# Designing a minibinder against sporulation protein YabP

The target is sporulation protein YabP from Eubacteriales.

Target sequence: MLQESSRPVTAHKLEMQNRNHVDLTGITEVVSFDNKEIELETIEGAVRFAGEDLHVKRLTLEKGEVELEGRICEIIYHESRKEKTAGGVLSRLFG

Starting binder sequence: PSLRQKVLEAIKQLFVGASYAEDKGLEEAMAKVAQDLYEMVKNDEISLREALEKLKEHVQEFKKEAEELGNKEAAEHLKELLKTIDELLEEVNN

Here is the predicted structure of the unmutated complex.
């Protein structure tokens, strides 16, 4: 049985101004955070922000919204860390 | 949401509070505590009660420091966070 999302967020958007302010939608989880690196899960994959003096100004996960501030140097998308279970039990916590 | 998820959210709100700190030392201290507790709870390295007790102790100290610096926005955020922590502590003790 497919699990239904309790928050039907249909769009991931990233809007950046002046490399010091980022508004995001479609965020499903905060993976890790510090003042030099913030990693988020989104409906389109994981994204990592690297920079200086990074802050989370607003965090409203029930709406999938995050507001970041700081000096942004890198924005990198990766495969989601939760993408281990495809087509069955392929998650290999022991592999 | 589960109690564990509520505790993790409270810790994340400490990190959000660091964005209001204005003082670099306070900002870094708040962020570090949030990081450490977040990892410890995510990895099941401490109990939820212990995490909340540690979080409360640190947030109380951060709120006092914010007040001494005249930072009303940070102090108000931390005051609201303390109320949440107290509610969660009551829940964990049931």
């Amino acid at each position: 049985m497919l699990q239904e999302s309790s928050r039907p967020v249909t769009a991931h958007k990233l809007e950046m101004q002046n490399r010091n302010h980022v508004d995001l939608t479609g965020i499903t989880e905060v993976v890790s955070f510090d003042n030099k690196e913030i990693e988020l899960e989104t409906i389109e994959g994981a994204v990592r922000f690297a920079g200086e003096d990074l802050h989370v100004k607003r965090l409203t996960l029930e709406k999938g919204e995050v507001e970041l501030e700081g000096r942004i140097c890198e924005i990198i998308y990766h495969e989601s860390r939760k993408e281990k279970t495809a087509g069955g039990v392929l998650s290999r916590l022991f592999g | 949401p589960s109690l564990r998820q509520k505790v993790l959210e409270a810790i994340k709100q400490l990190f959000v509070g660091a964005s209001y700190a204005e003082d670099k030392g306070l900002e870094e201290a708040m962020a570090k505590v949030a990081q450490d507790l977040y990892e410890m709870v995510k990895n099941d390295e401490i109990s939820l009660r212990e995490a909340l007790e540690k979080l409360k102790e640190h947030v109380q100290e951060f709120k006092k420091e914010a007040e001494e610096l005249g930072n009303k926005e940070a102090a108000e955020h931390l005051k609201e966070l303390l109320k949440t922590i107290d509610e969660l502590l009551e829940e964990v003790n049931n």

All structures and binding effects described here are predictions rather than measurements.

## Round 1: F15->H

Binder F15, on helix 1, lies against target F33, D34 and V56. The mutation F15->H is computed to be unfavorable, so the starting design remains the running best. The variant has no reliable bound structure, but the smaller, more polar histidine probably covers this largely hydrophobic patch less well.

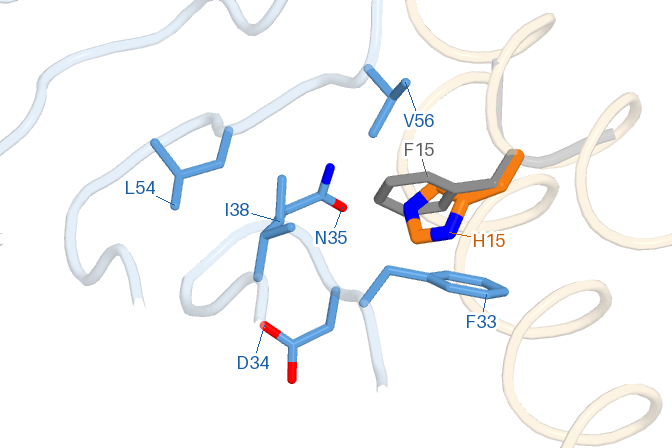
F15->H laid onto the earlier pose, with the old side chain gray, the new one orange, and target residues including F33, D34 and V56 blue. Each close-up shows one of several predicted models, with close polar atoms joined by dashes; the text counts only contacts that most of the models share.

## Round 2: E9->V

E9->V replaces a helix 1 glutamate that only grazes target L59 and L61. Computed binding goes down, and E9 stays. The variant's placement is uncertain. Although valine might seem a natural partner for leucines, it has a short reach, and its branching may destabilize the helix.

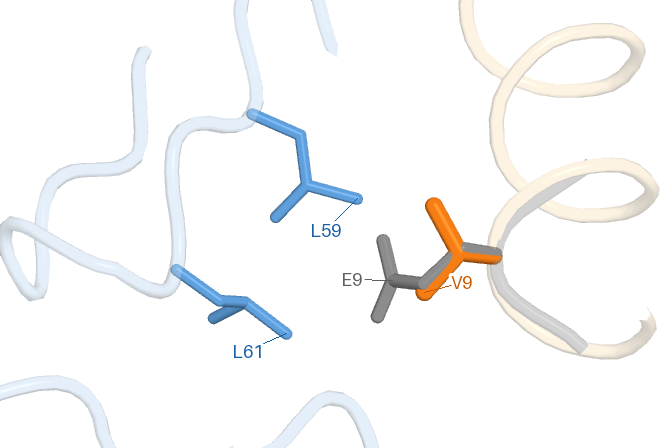
E9->V overlaid on the earlier pose, beside target L59 and L61.

## Round 3: K12->R

Binder K12, on helix 1, rests on target V30 and L59. K12->R preserves the positive charge. It is computed to be unfavorable and is dropped. No dependable pose emerges, though the bulkier tip of arginine may be hard to accommodate here.

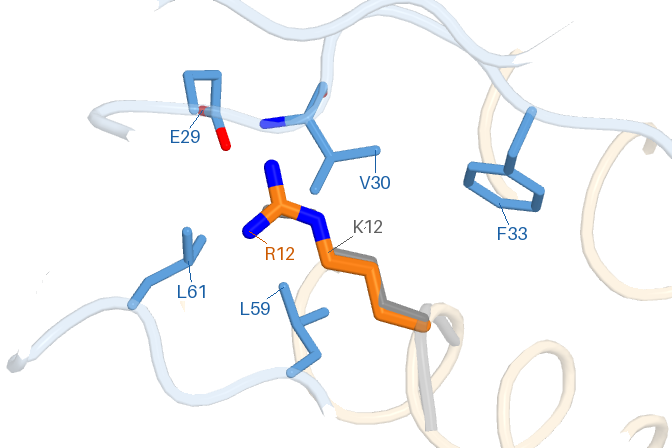
K12->R placed on the earlier pose, near target E29, V30 and L59.

## Round 4: Y38->I

On helix 2, binder Y38 hydrogen-bonds to the backbone of target V30 and leans against target F33. With Y38->I, computed binding goes down, so tyrosine stays. The new contacts are uncertain, but isoleucine has neither a hydroxyl nor an aromatic ring and probably fills neither role.

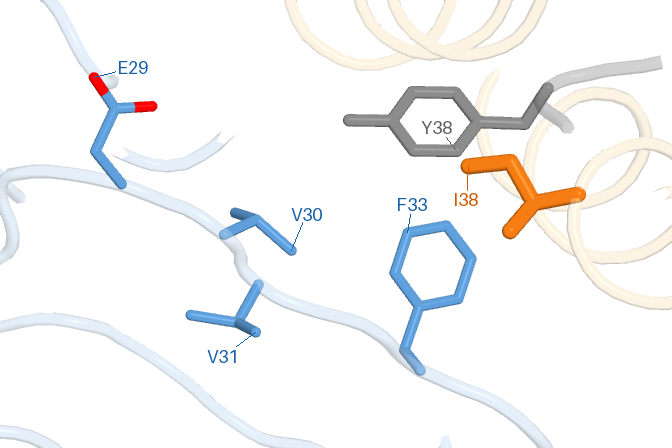
Y38->I with target E29, V30, V31 and F33.

## Round 5: Q35->H

Q35->H changes a helix 2 glutamine that contacts target F33 and D34. The mutation is computed to be unfavorable and is set aside. The complex is not reliably predicted. A rigid, mostly neutral ring may adapt to the target aspartate less readily than a flexible polar chain.

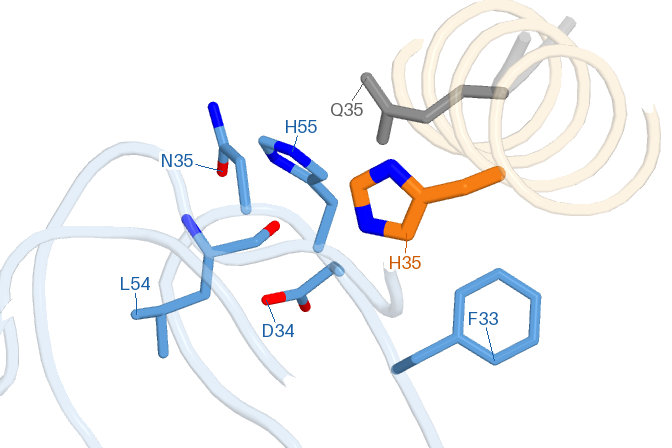
Q35->H with target residues including F33, D34 and N35.

## Round 6: F15->Y

F15->Y adds a hydroxyl to the binder ring that meets target F33, D34 and V56. Computed binding goes down, and F15 is retained. This variant also lacks a trustworthy pose. Together with the histidine result, it suggests that the site disfavors polar groups on the ring.

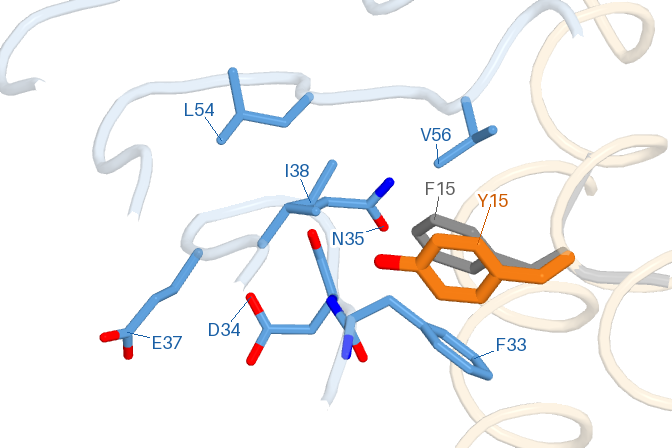
F15->Y laid onto the earlier pose, among target F33, D34, I38, L54 and V56.

## Round 7: Q35->L

Q35->L puts a hydrophobic side chain where the binder's glutamine meets target F33 and D34. It is computed to be unfavorable, leaving the running best unchanged. The bound arrangement is unclear. Leucine could suit the phenylalanine, but may shield the aspartate from water without offering a polar partner.

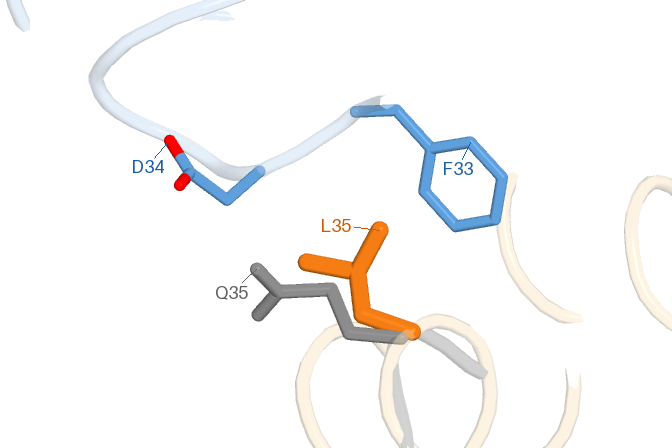
Q35->L overlaid on the earlier pose, beside target F33 and D34.

## Round 8: Q35->K

Q35->K brings a positive charge to the same contact with target F33 and D34. Computed binding goes up, and this variant becomes the running best. Binder K35 keeps both contacts and adds a salt bridge to D34. Lysine probably suits both neighbors, laying its hydrocarbon stem against the ring while supplying a charge that leucine lacks and histidine seldom carries.

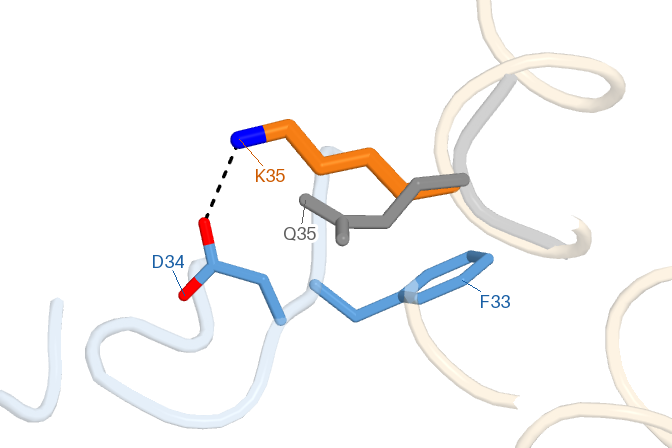
Q35->K with target F33 and D34.

## Round 9: A18->L

Binder A18, on helix 1, makes only glancing contact with target H55. With A18->L, computed binding goes down sharply, and the mutation is discarded. No reliable pose is found. Alanine's light contact need not mean there is spare room, and leucine probably crowds the target.

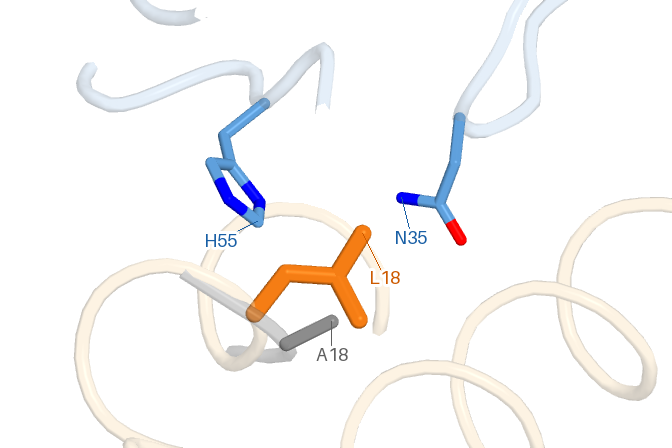
A18->L placed on the earlier pose, near target N35 and H55.

## Round 10: N71->D

N71->D alters a binder loop residue that has no consistent contact with the target. It is computed to be favorable and joins Q35->K in the running best. D71 makes no lasting contact either, so the interface does not explain the gain.

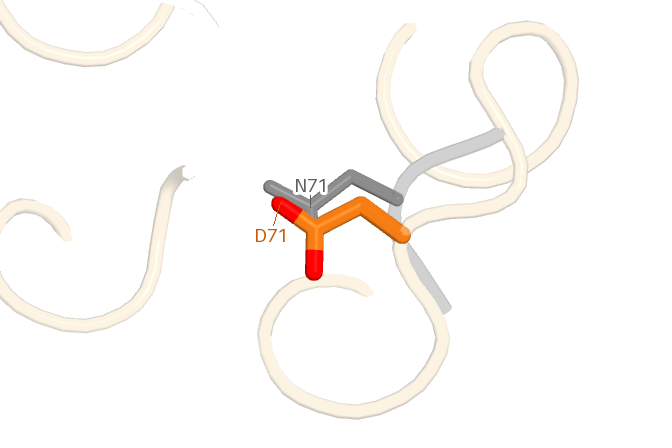
N71->D, with no target residue close enough to be drawn.

## Round 11: A18->H

A18->H sets a polar ring where the binder's alanine brushes target H55. It is computed to be strongly unfavorable, and A18 stays. The variant cannot be placed with confidence. Since leucine and histidine differ in polarity yet fare alike, size is the likely problem.

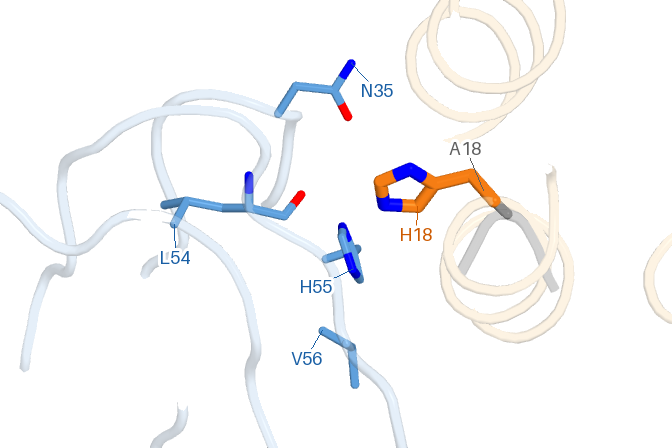
A18->H with target N35, L54, H55 and V56.

## Round 12: E27->Q

Binder E27, on helix 2, sits against target H55 and hydrogen-bonds to it. E27->Q keeps the shape while removing the charge. Computed binding goes down steeply, so E27 is retained. The new pose is uncertain. Glutamine can also form hydrogen bonds, which suggests that the charged carboxylate itself matters beside the histidine.

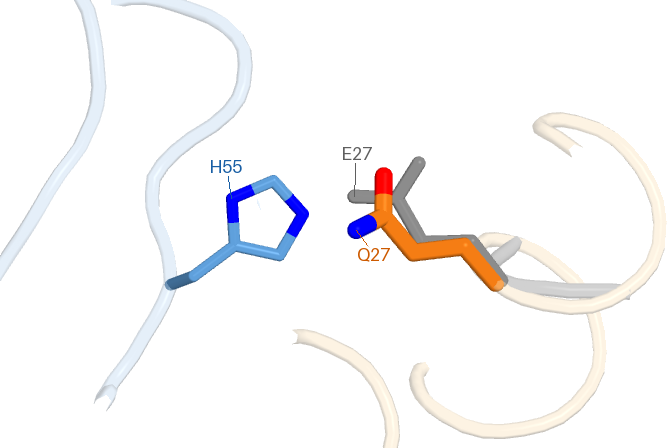
E27->Q laid onto the earlier pose, beside target H55.

## Round 13: K12->A

In the running best, binder K12 contacts target V30 and L59 and forms a salt bridge with target E29. K12->A trims it to a methyl group. Computed binding goes up by a large margin, and the mutation is carried forward with Q35->K and N71->D.

A12 only skims target F33 and L59, but binder E9 now rests on target L61, and binder Q13 hydrogen-bonds to the backbone of target L59. A small residue probably lets helix 1 settle against the target, outweighing the lost salt bridge. That reading also fits the result with arginine.

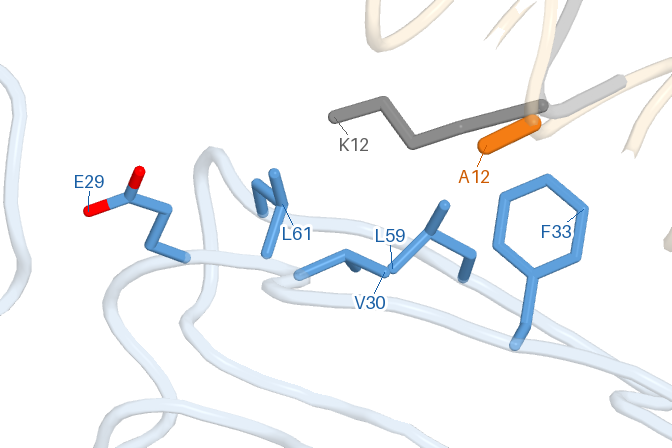
K12->A with target E29, V30, F33, L59 and L61.

## Round 14: E39->D

E39->D shortens a helix 2 side chain that lightly touches target S32. Computed binding is essentially unchanged, and the running best keeps E39. D39 has no persistent target contact, and the salt bridge between binder K35 and target D34 disappears. The contacts do not explain why that loss has no evident cost.

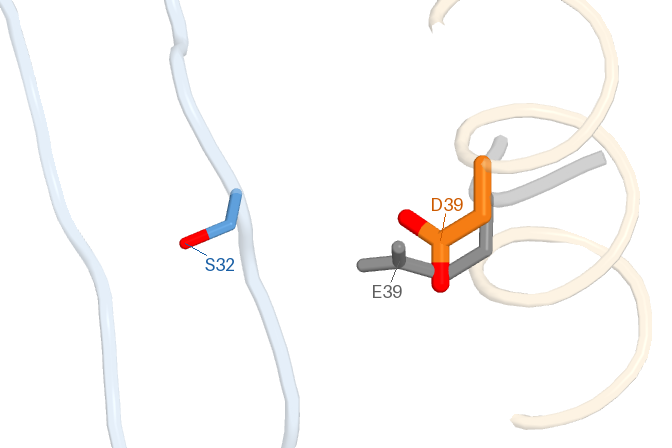
E39->D with target S32.

## Round 15: Y20->W

Binder Y20, on helix 1, hydrogen-bonds to the backbone of target K57. Y20->W is computed to be unfavorable and is not kept. Tryptophan loses the bond and makes only marginal contact with K57, probably because its ring nitrogen cannot take the position of the tyrosine hydroxyl.

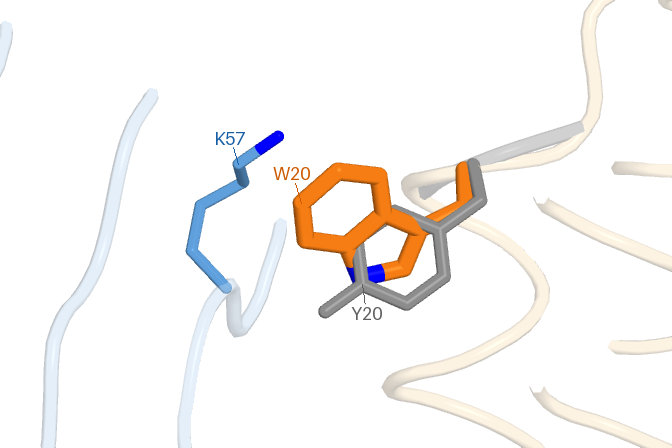
Y20->W beside target K57, with the old binder laid onto the new pose.

## Round 16: A34->V

Binder A34, on helix 2, sits against target F33. With A34->V, computed binding goes down greatly, so alanine stays. V34 still meets F33, but contacts shift elsewhere: binder A12 presses on target F33, binder E27 gains a hydrogen bond to target N35, and binder K35 loses its packing against target D34. The larger, branched valine probably forces the helices into a poorer fit despite the added contacts.

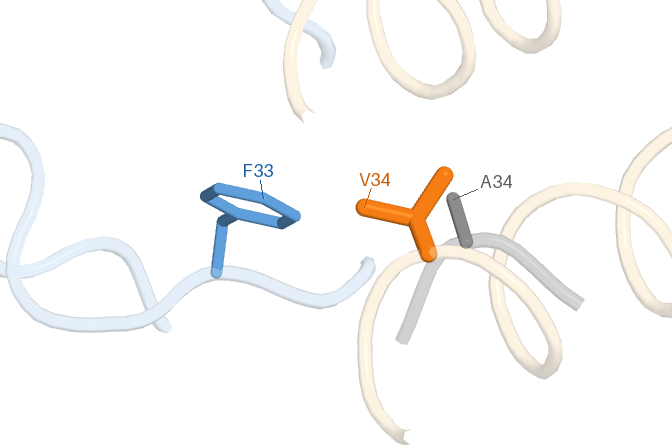
A34->V with target F33.

## The final design

The best design overall comes from round 13 and carries K12->A, Q35->K and N71->D. Its computed binding is far better than that of the start, and its interface is predicted with confidence.

Final binder sequence: PSLRQKVLEAIAQLFVGASYAEDKGLEEAMAKVAKDLYEMVKNDEISLREALEKLKEHVQEFKKEAEELGDKEAAEHLKELLKTIDELLEEVNN

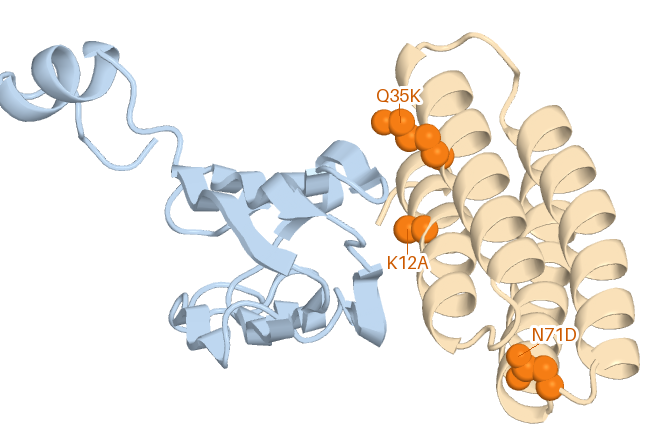
The final complex, with the target pale blue, the binder pale orange, and the side chains that differ from the start as orange spheres.

## What this target wants from a binder

The predictions favor two helices lying across the target's strands, with hydrophobic packing around target F33 and V56. Binder F15 touches both and fares better than the more polar rings tried. Binder V16 adds packing on V56, and binder A34 and Y38 on F33.

Around this center, the predictions favor specific polar partners: a flexible, positive lysine at binder position 35 for target D34, and a glutamate at position 27 for target H55. Tyrosines at 20 and 38 hydrogen-bond to the target backbone at K57 and V30. Binder Q13, S19 and K42 also bond to the backbone, at target L59, V56 and V31 respectively, though no round tests them.

Small side chains matter too, with alanine favored at binder positions 12, 18 and 34. Glutamate is preferred to valine at 9, and aspartate to asparagine at 71, the latter for no reason visible at the interface. The predictions argue against adding bulk at the alanine positions, making the ring at 15 polar, neutralizing E27, or giving up the tyrosines that reach the target backbone.